Biochemist: The target is dTDP-4-dehydrorhamnose 3,5-epimerase: MHTEALALPGCQLVHLDRFEDARGCFVKTYQRAAFEAAGMEPLEGESFYTVSRQGVLRGMHFQIPPAQHAKLVHCQAGRVLDVFIDLRRGSPHYGQHQAIELSGDTGLALYLPAGIAHGFLTLSEQACMSYQVSSPHSPAHDAGIRWDSFGFDWPIAQPVLSERDQRHPALADFDSPFA

The starting nanobody is: EVQLLESGGGLVQPGGSLRLSCAASGFDINSYPMSWVRQAPGKGPEWVSGILREVDFSYYADSVQGRFTISRDNSKNTLYLQMNSLRAEDTAVYYCARLREGIIITGNGLGYILSRGQGTLVTVSS

Structural biologist: Every structure and every verdict on binding here comes from computation rather than measurement.

Biochemist: With each chain numbered sequentially, round one is p.Gly102Glu in the binder's CDR3. What happens?

Structural biologist: It is a large predicted loss. Gly102 grazes target Ile100, Glu101 and Leu108, while the variant has no reliable pose. A glutamate may be too bulky here, or be repelled by the target's Glu101. The starting design remains the baseline.

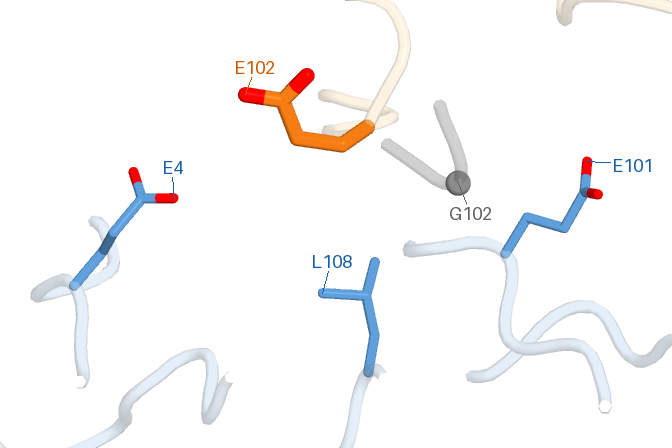
The p.Gly102Glu swap with target Glu4, Glu101 and Leu108; close-ups show old side chains gray, new ones orange and target residues blue. These views use one predicted model apiece and draw its polar contacts as dashes; a bond that most other predictions lack is treated as absent in the text.

Biochemist: What about p.Tyr112Arg, also in CDR3?

Structural biologist: Predicted binding is about the same. Tyr112 has no consistent contact, whereas arginine forms a salt bridge with target Glu4. That pairing brings no evident benefit, so tyrosine stays.

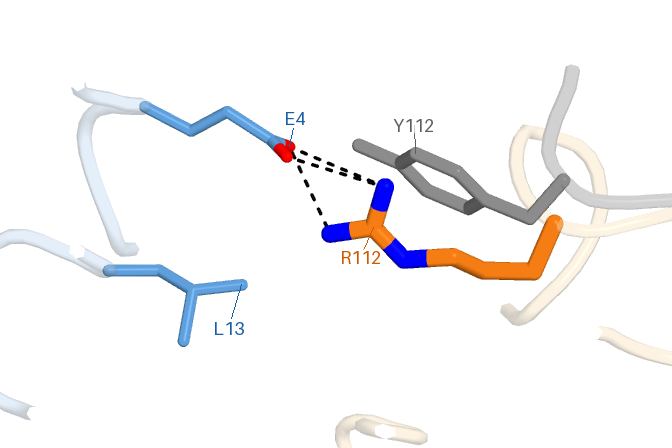
The p.Tyr112Arg swap with target Glu4 and Leu13, the old binder overlaid on the new pose.

Biochemist: And p.Glu54Asp/p.Tyr112Phe, spanning CDR2 and CDR3?

Structural biologist: The pair scores below the baseline and is dropped. It shortens an acid that skims target Arg79 and removes a hydroxyl from a ring with no steady partner. The variant cannot be placed confidently, and those sparse contacts don't explain the loss.

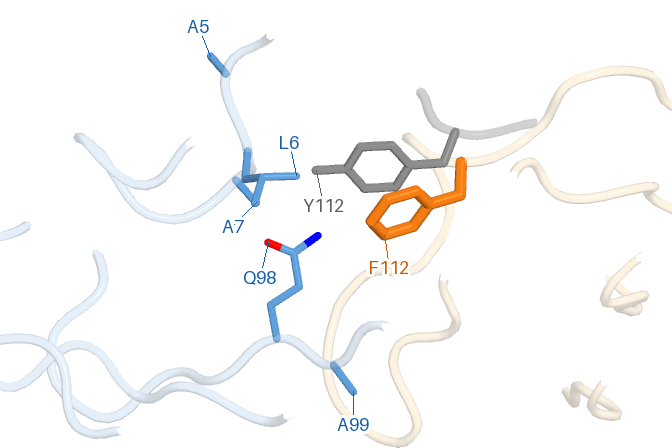
The p.Tyr112Phe swap overlaid on the earlier pose, with target Ala5, Leu6 and Gln98.

Biochemist: How does p.Arg53Asp in CDR2 fare?

Structural biologist: It underperforms in silico. Arg53 makes salt bridges with target Glu101 and Asp105, a hydrogen bond to Ser103 and a backbone hydrogen bond to Arg79, despite their like charges. The new pose is uncertain, but aspartate would presumably turn attraction to those acids into repulsion.

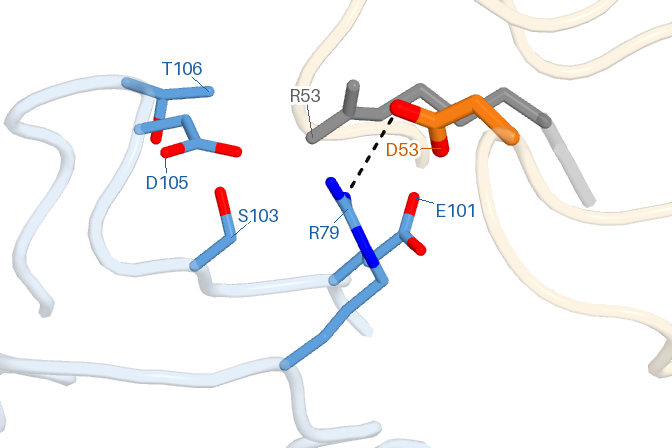
The p.Arg53Asp swap with target Arg79, Glu101, Ser103 and Asp105.

Biochemist: What does p.Ile103Ala do in CDR3?

Structural biologist: It gives a predicted gain and becomes the baseline. Isoleucine only brushes target Ile100, and alanine lightly meets Ala99 and Ile100. The larger side chain seems dispensable, though these contacts don't show why trimming it helps.

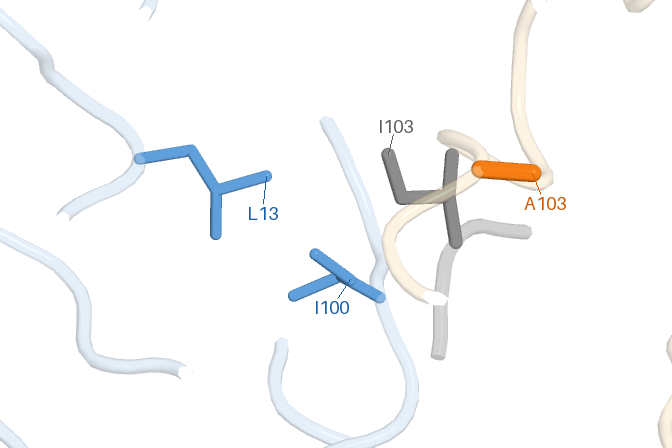
The p.Ile103Ala swap with target Leu13 and Ile100.

Biochemist: Further along that loop, what about p.Ile104Tyr/p.Thr106Asp?

Structural biologist: Predicted binding is far weaker. Ile104 nestles against target Leu6, Gln98 and Ile100. The binder's Thr106 rests on target Gln98, Ala99 and Phe152, and hydrogen-bonds to the Ala99 backbone. No dependable pose emerges for the variant, and this round cannot separate the bulky ring from the added charge.

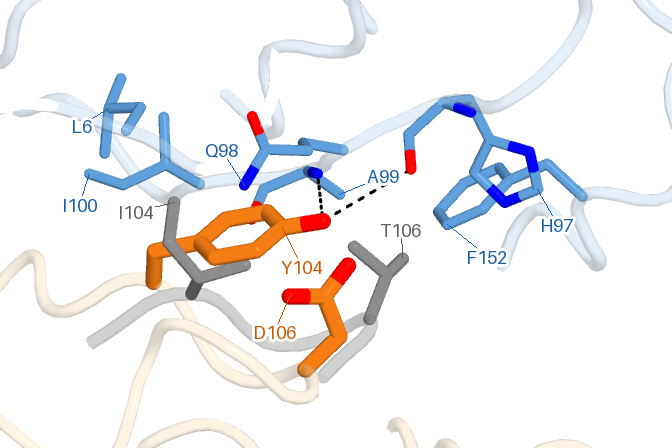
The p.Ile104Tyr/p.Thr106Asp swaps with target Leu6, Gln98, Ala99, Ile100 and Phe152.

Biochemist: And p.Phe57Thr/p.Thr106Gln?

Structural biologist: This scores far below the baseline. Phe57, in CDR2, lies against target Phe152 and Pro155, a nonpolar surface suited to an aromatic ring. The variant's placement is unresolved. Threonine may cover that surface poorly, or the longer glutamine may fit badly beside target Ala99.

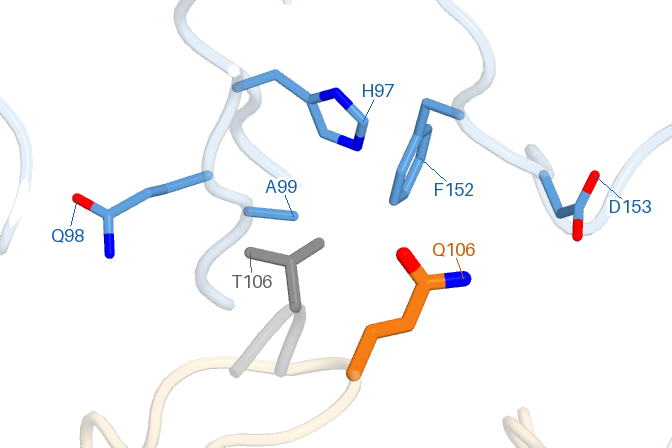
The p.Thr106Gln swap with target Gln98, Ala99 and Phe152.

Biochemist: What happens with p.Thr106Asp alone?

Structural biologist: It scores level with the baseline, so threonine stays. Aspartate gives up the packing but keeps the hydrogen bond to the target's Ala99 backbone and adds one to His97. That implicates binder Tyr104, alone or in combination, in the earlier loss involving this swap.

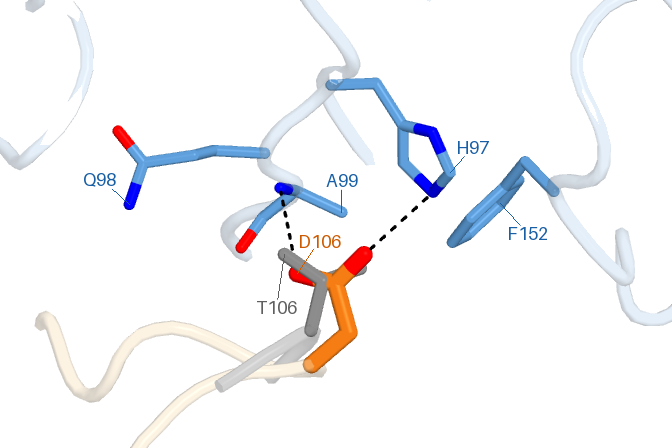
The p.Thr106Asp swap with target His97, Gln98, Ala99 and Phe152.

Biochemist: How about its CDR3 neighbor, with p.Ile105Thr?

Structural biologist: That is expected to be a much weaker binder. Ile105 sits against target Ala99, and their backbones share a hydrogen bond. The variant lacks a trustworthy pose. Threonine is similarly branched but smaller and polar, so I suspect nonpolar packing helps hold those backbones together.

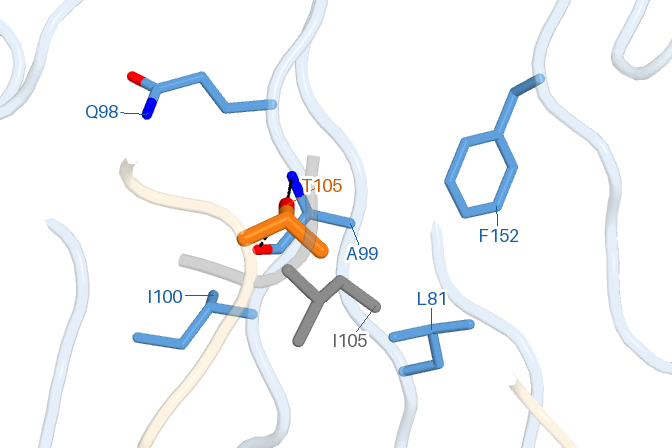
The p.Ile105Thr swap with target Leu81, Ala99 and Ile100.

Biochemist: What comes of p.Phe57Leu/p.Thr106Glu?

Structural biologist: A large predicted loss. Leucine keeps target Pro155 and picks up Leu81, but loses Phe152. Glutamate still meets target Phe152 and hydrogen-bonds to His97, but loses the bond to the Ala99 backbone that aspartate preserved. Either swap could be responsible, and neither is kept.

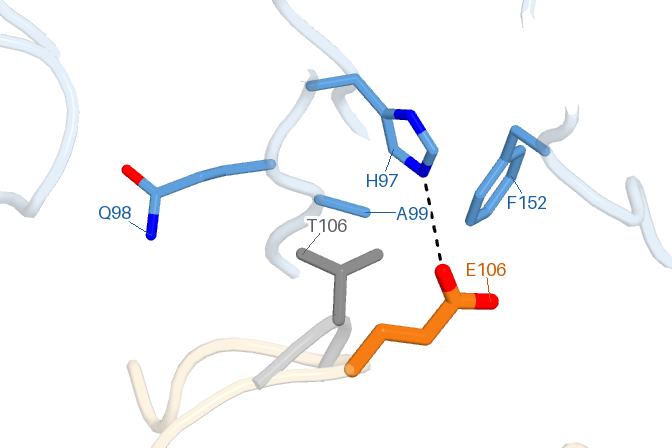
The p.Thr106Glu swap with target His97, Ala99 and Phe152.

Biochemist: And p.Glu101Pro/p.Ile104Leu, both in the binder's CDR3?

Structural biologist: Together they outperform the baseline in silico and are carried forward. The binder's Glu101 leans on the target's Thr106, while proline only grazes that residue and Leu108. Leucine retains target Leu6 and Ile100 but loses Gln98. Elsewhere, binder Arg53 gains packing against target Glu101, and binder Thr106 stops packing against target Phe152. Proline might steady the loop, or leucine might suit the nonpolar patch better; their effects aren't separated.

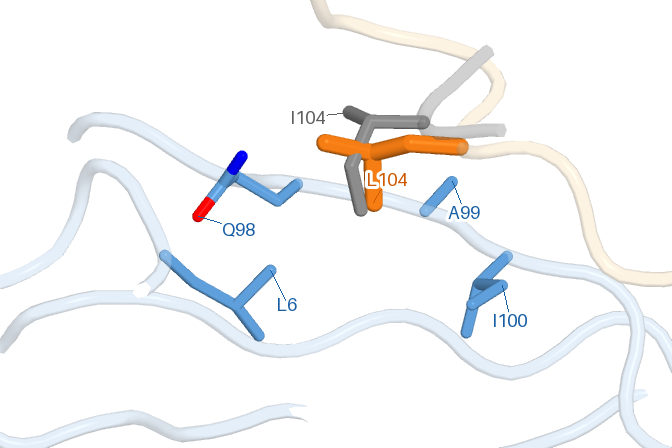
The p.Ile104Leu swap with target Leu6, Gln98 and Ile100.

Biochemist: Back in CDR2, what about p.Leu52Asp/p.Arg53Ile?

Structural biologist: It underperforms badly in silico. Leu52 has only marginal contact with target Leu81, and the variant finds no convincing pose. Isoleucine cannot reproduce arginine's salt bridges to target Glu101 and Asp105, which fits the earlier loss at 53, although putting an acid near Leu81 may also hurt.

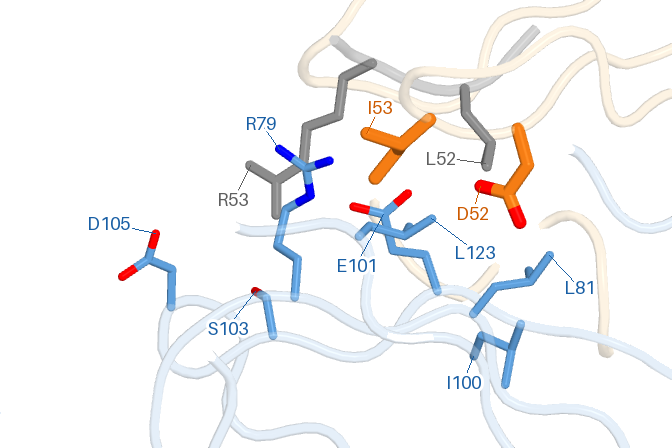
The p.Leu52Asp/p.Arg53Ile swaps with target Arg79, Leu81, Glu101, Ser103 and Asp105.

Biochemist: How does p.Ile105Leu/p.Gly111Arg in CDR3 compare?

Structural biologist: Predicted binding is stronger, and both swaps join the baseline. Leucine preserves the backbone hydrogen bond with target Ala99 and the packing against Ala99 and Ile100, while also reaching Leu81. Where glycine had no regular partner, arginine forms a salt bridge with target Glu4. Either could help, though a bridge to Glu4 from binder position 112 made no clear difference.

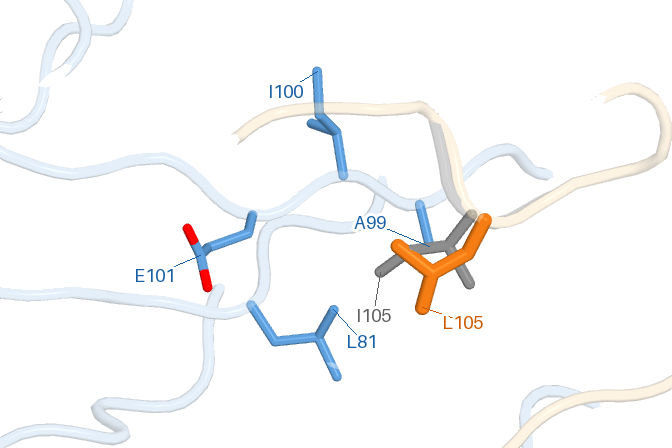
The p.Ile105Leu swap with target Leu81, Ala99 and Ile100.

Biochemist: What about p.Glu54Asp by itself?

Structural biologist: The prediction is essentially unchanged, and glutamate stays. On this baseline, Glu54 both packs and forms a salt bridge with target Arg79; the shorter aspartate keeps only the bridge. Meanwhile, binder Arg53 gains a backbone hydrogen bond to Arg79, and binder Val55 settles against target Leu123, perhaps compensating.

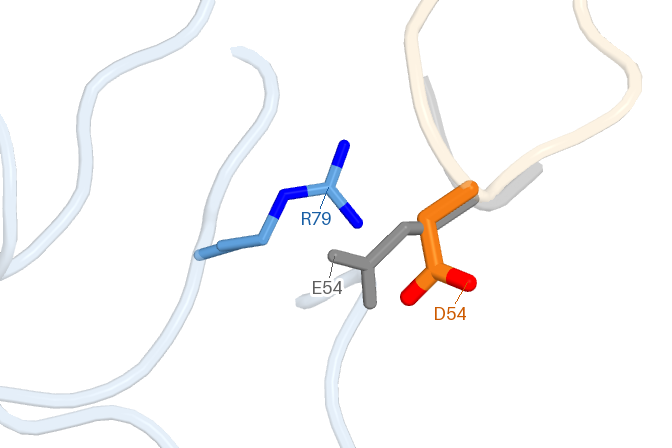
The p.Glu54Asp swap with target Arg79.

Biochemist: And next door in CDR2, p.Val55Thr?

Structural biologist: It scores above the baseline and replaces it. Valine merely skims target Arg79 and Leu123. Threonine, similar in size but carrying a hydroxyl, hydrogen-bonds to Arg79, and the binder's Arg53 gains its backbone bond there too. That backbone bond also appears in the previous round without a gain, so threonine's own bond is the likelier explanation.

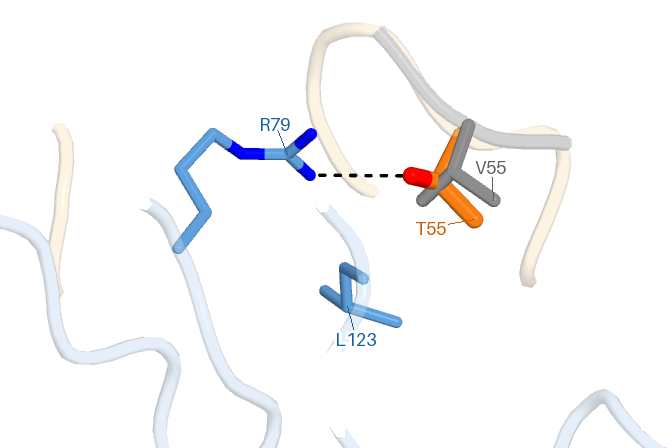
The p.Val55Thr swap with target Arg79 and Leu123.

Biochemist: What does p.Thr106Asn do in CDR3?

Structural biologist: It roughly ties in silico and isn't adopted. By now the binder's Thr106 only brushes target His97, Gln98 and Ala99, and asparagine brushes just Gln98. There seems to be little contact to lose.

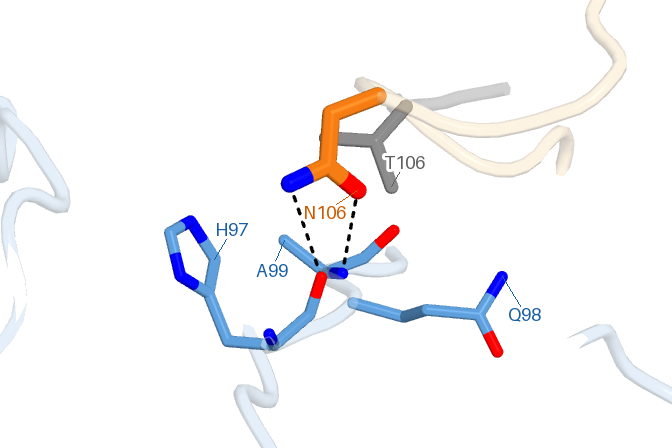
The p.Thr106Asn swap with target His97, Gln98 and Ala99.

Biochemist: And p.Leu105Tyr?

Structural biologist: This is expected to be a far weaker binder. Tyrosine keeps the backbone hydrogen bond and packing with target Ala99, but trades Leu81 and Ile100 for Phe152. The backbone pairing apparently isn't enough, and the large ring probably cannot fit where leucine does.

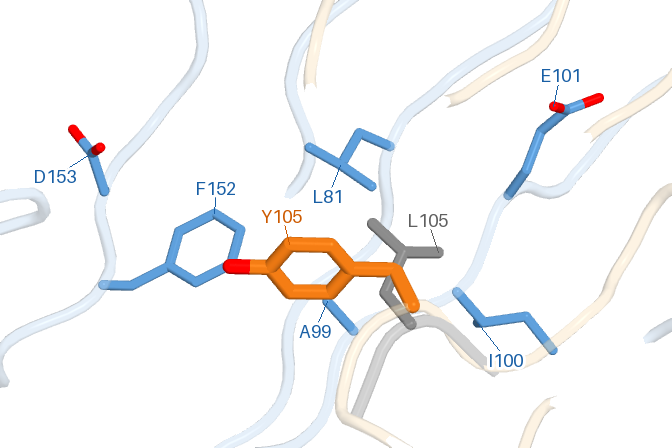
The p.Leu105Tyr swap with target Leu81, Ala99, Ile100 and Phe152.

Biochemist: Which design comes out best overall?

Structural biologist: The one carrying p.Val55Thr/p.Glu101Pro/p.Ile103Ala/p.Ile104Leu/p.Ile105Leu/p.Gly111Arg. Its predicted binding is far stronger than the starting design's, and its interface is confidently modelled.

Its sequence is: EVQLLESGGGLVQPGGSLRLSCAASGFDINSYPMSWVRQAPGKGPEWVSGILRETDFSYYADSVQGRFTISRDNSKNTLYLQMNSLRAEDTAVYYCARLRPGALLTGNGLRYILSRGQGTLVTVSS

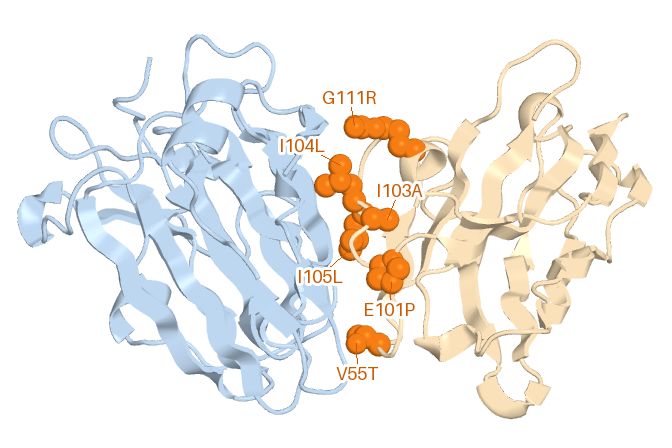
The whole final complex, with the target pale blue, the binder pale orange and side chains that differ from the start as orange spheres.

Biochemist: So what does this target want from a binder?

Structural biologist: In CDR3, the predictions favor aliphatic side chains at 104 and 105. Leu104 covers target Leu6 and Ile100, while Leu105 meets target Leu81, Ala99 and Ile100 and pairs with the Ala99 backbone. Binder Arg100 and Arg111 form salt bridges with target Glu4, though neither is tested alone.

In CDR2, they favor arginine at 53 for target Glu101, Ser103 and Asp105, with an acid at 54 and a small hydrogen-bonding side chain at 55 for target Arg79. The binder's Phe57 covers target Leu81, Phe152, Asp153 and Pro155 and looks worth keeping, although it is only replaced alongside another swap.

They disfavor removing the binder's Arg53, or placing glutamate at 102, threonine or tyrosine at 105, and probably tyrosine at 104. Position 106 tolerates the short polar aspartate and asparagine, while the longer glutamine and glutamate appear only in pairs with large predicted losses.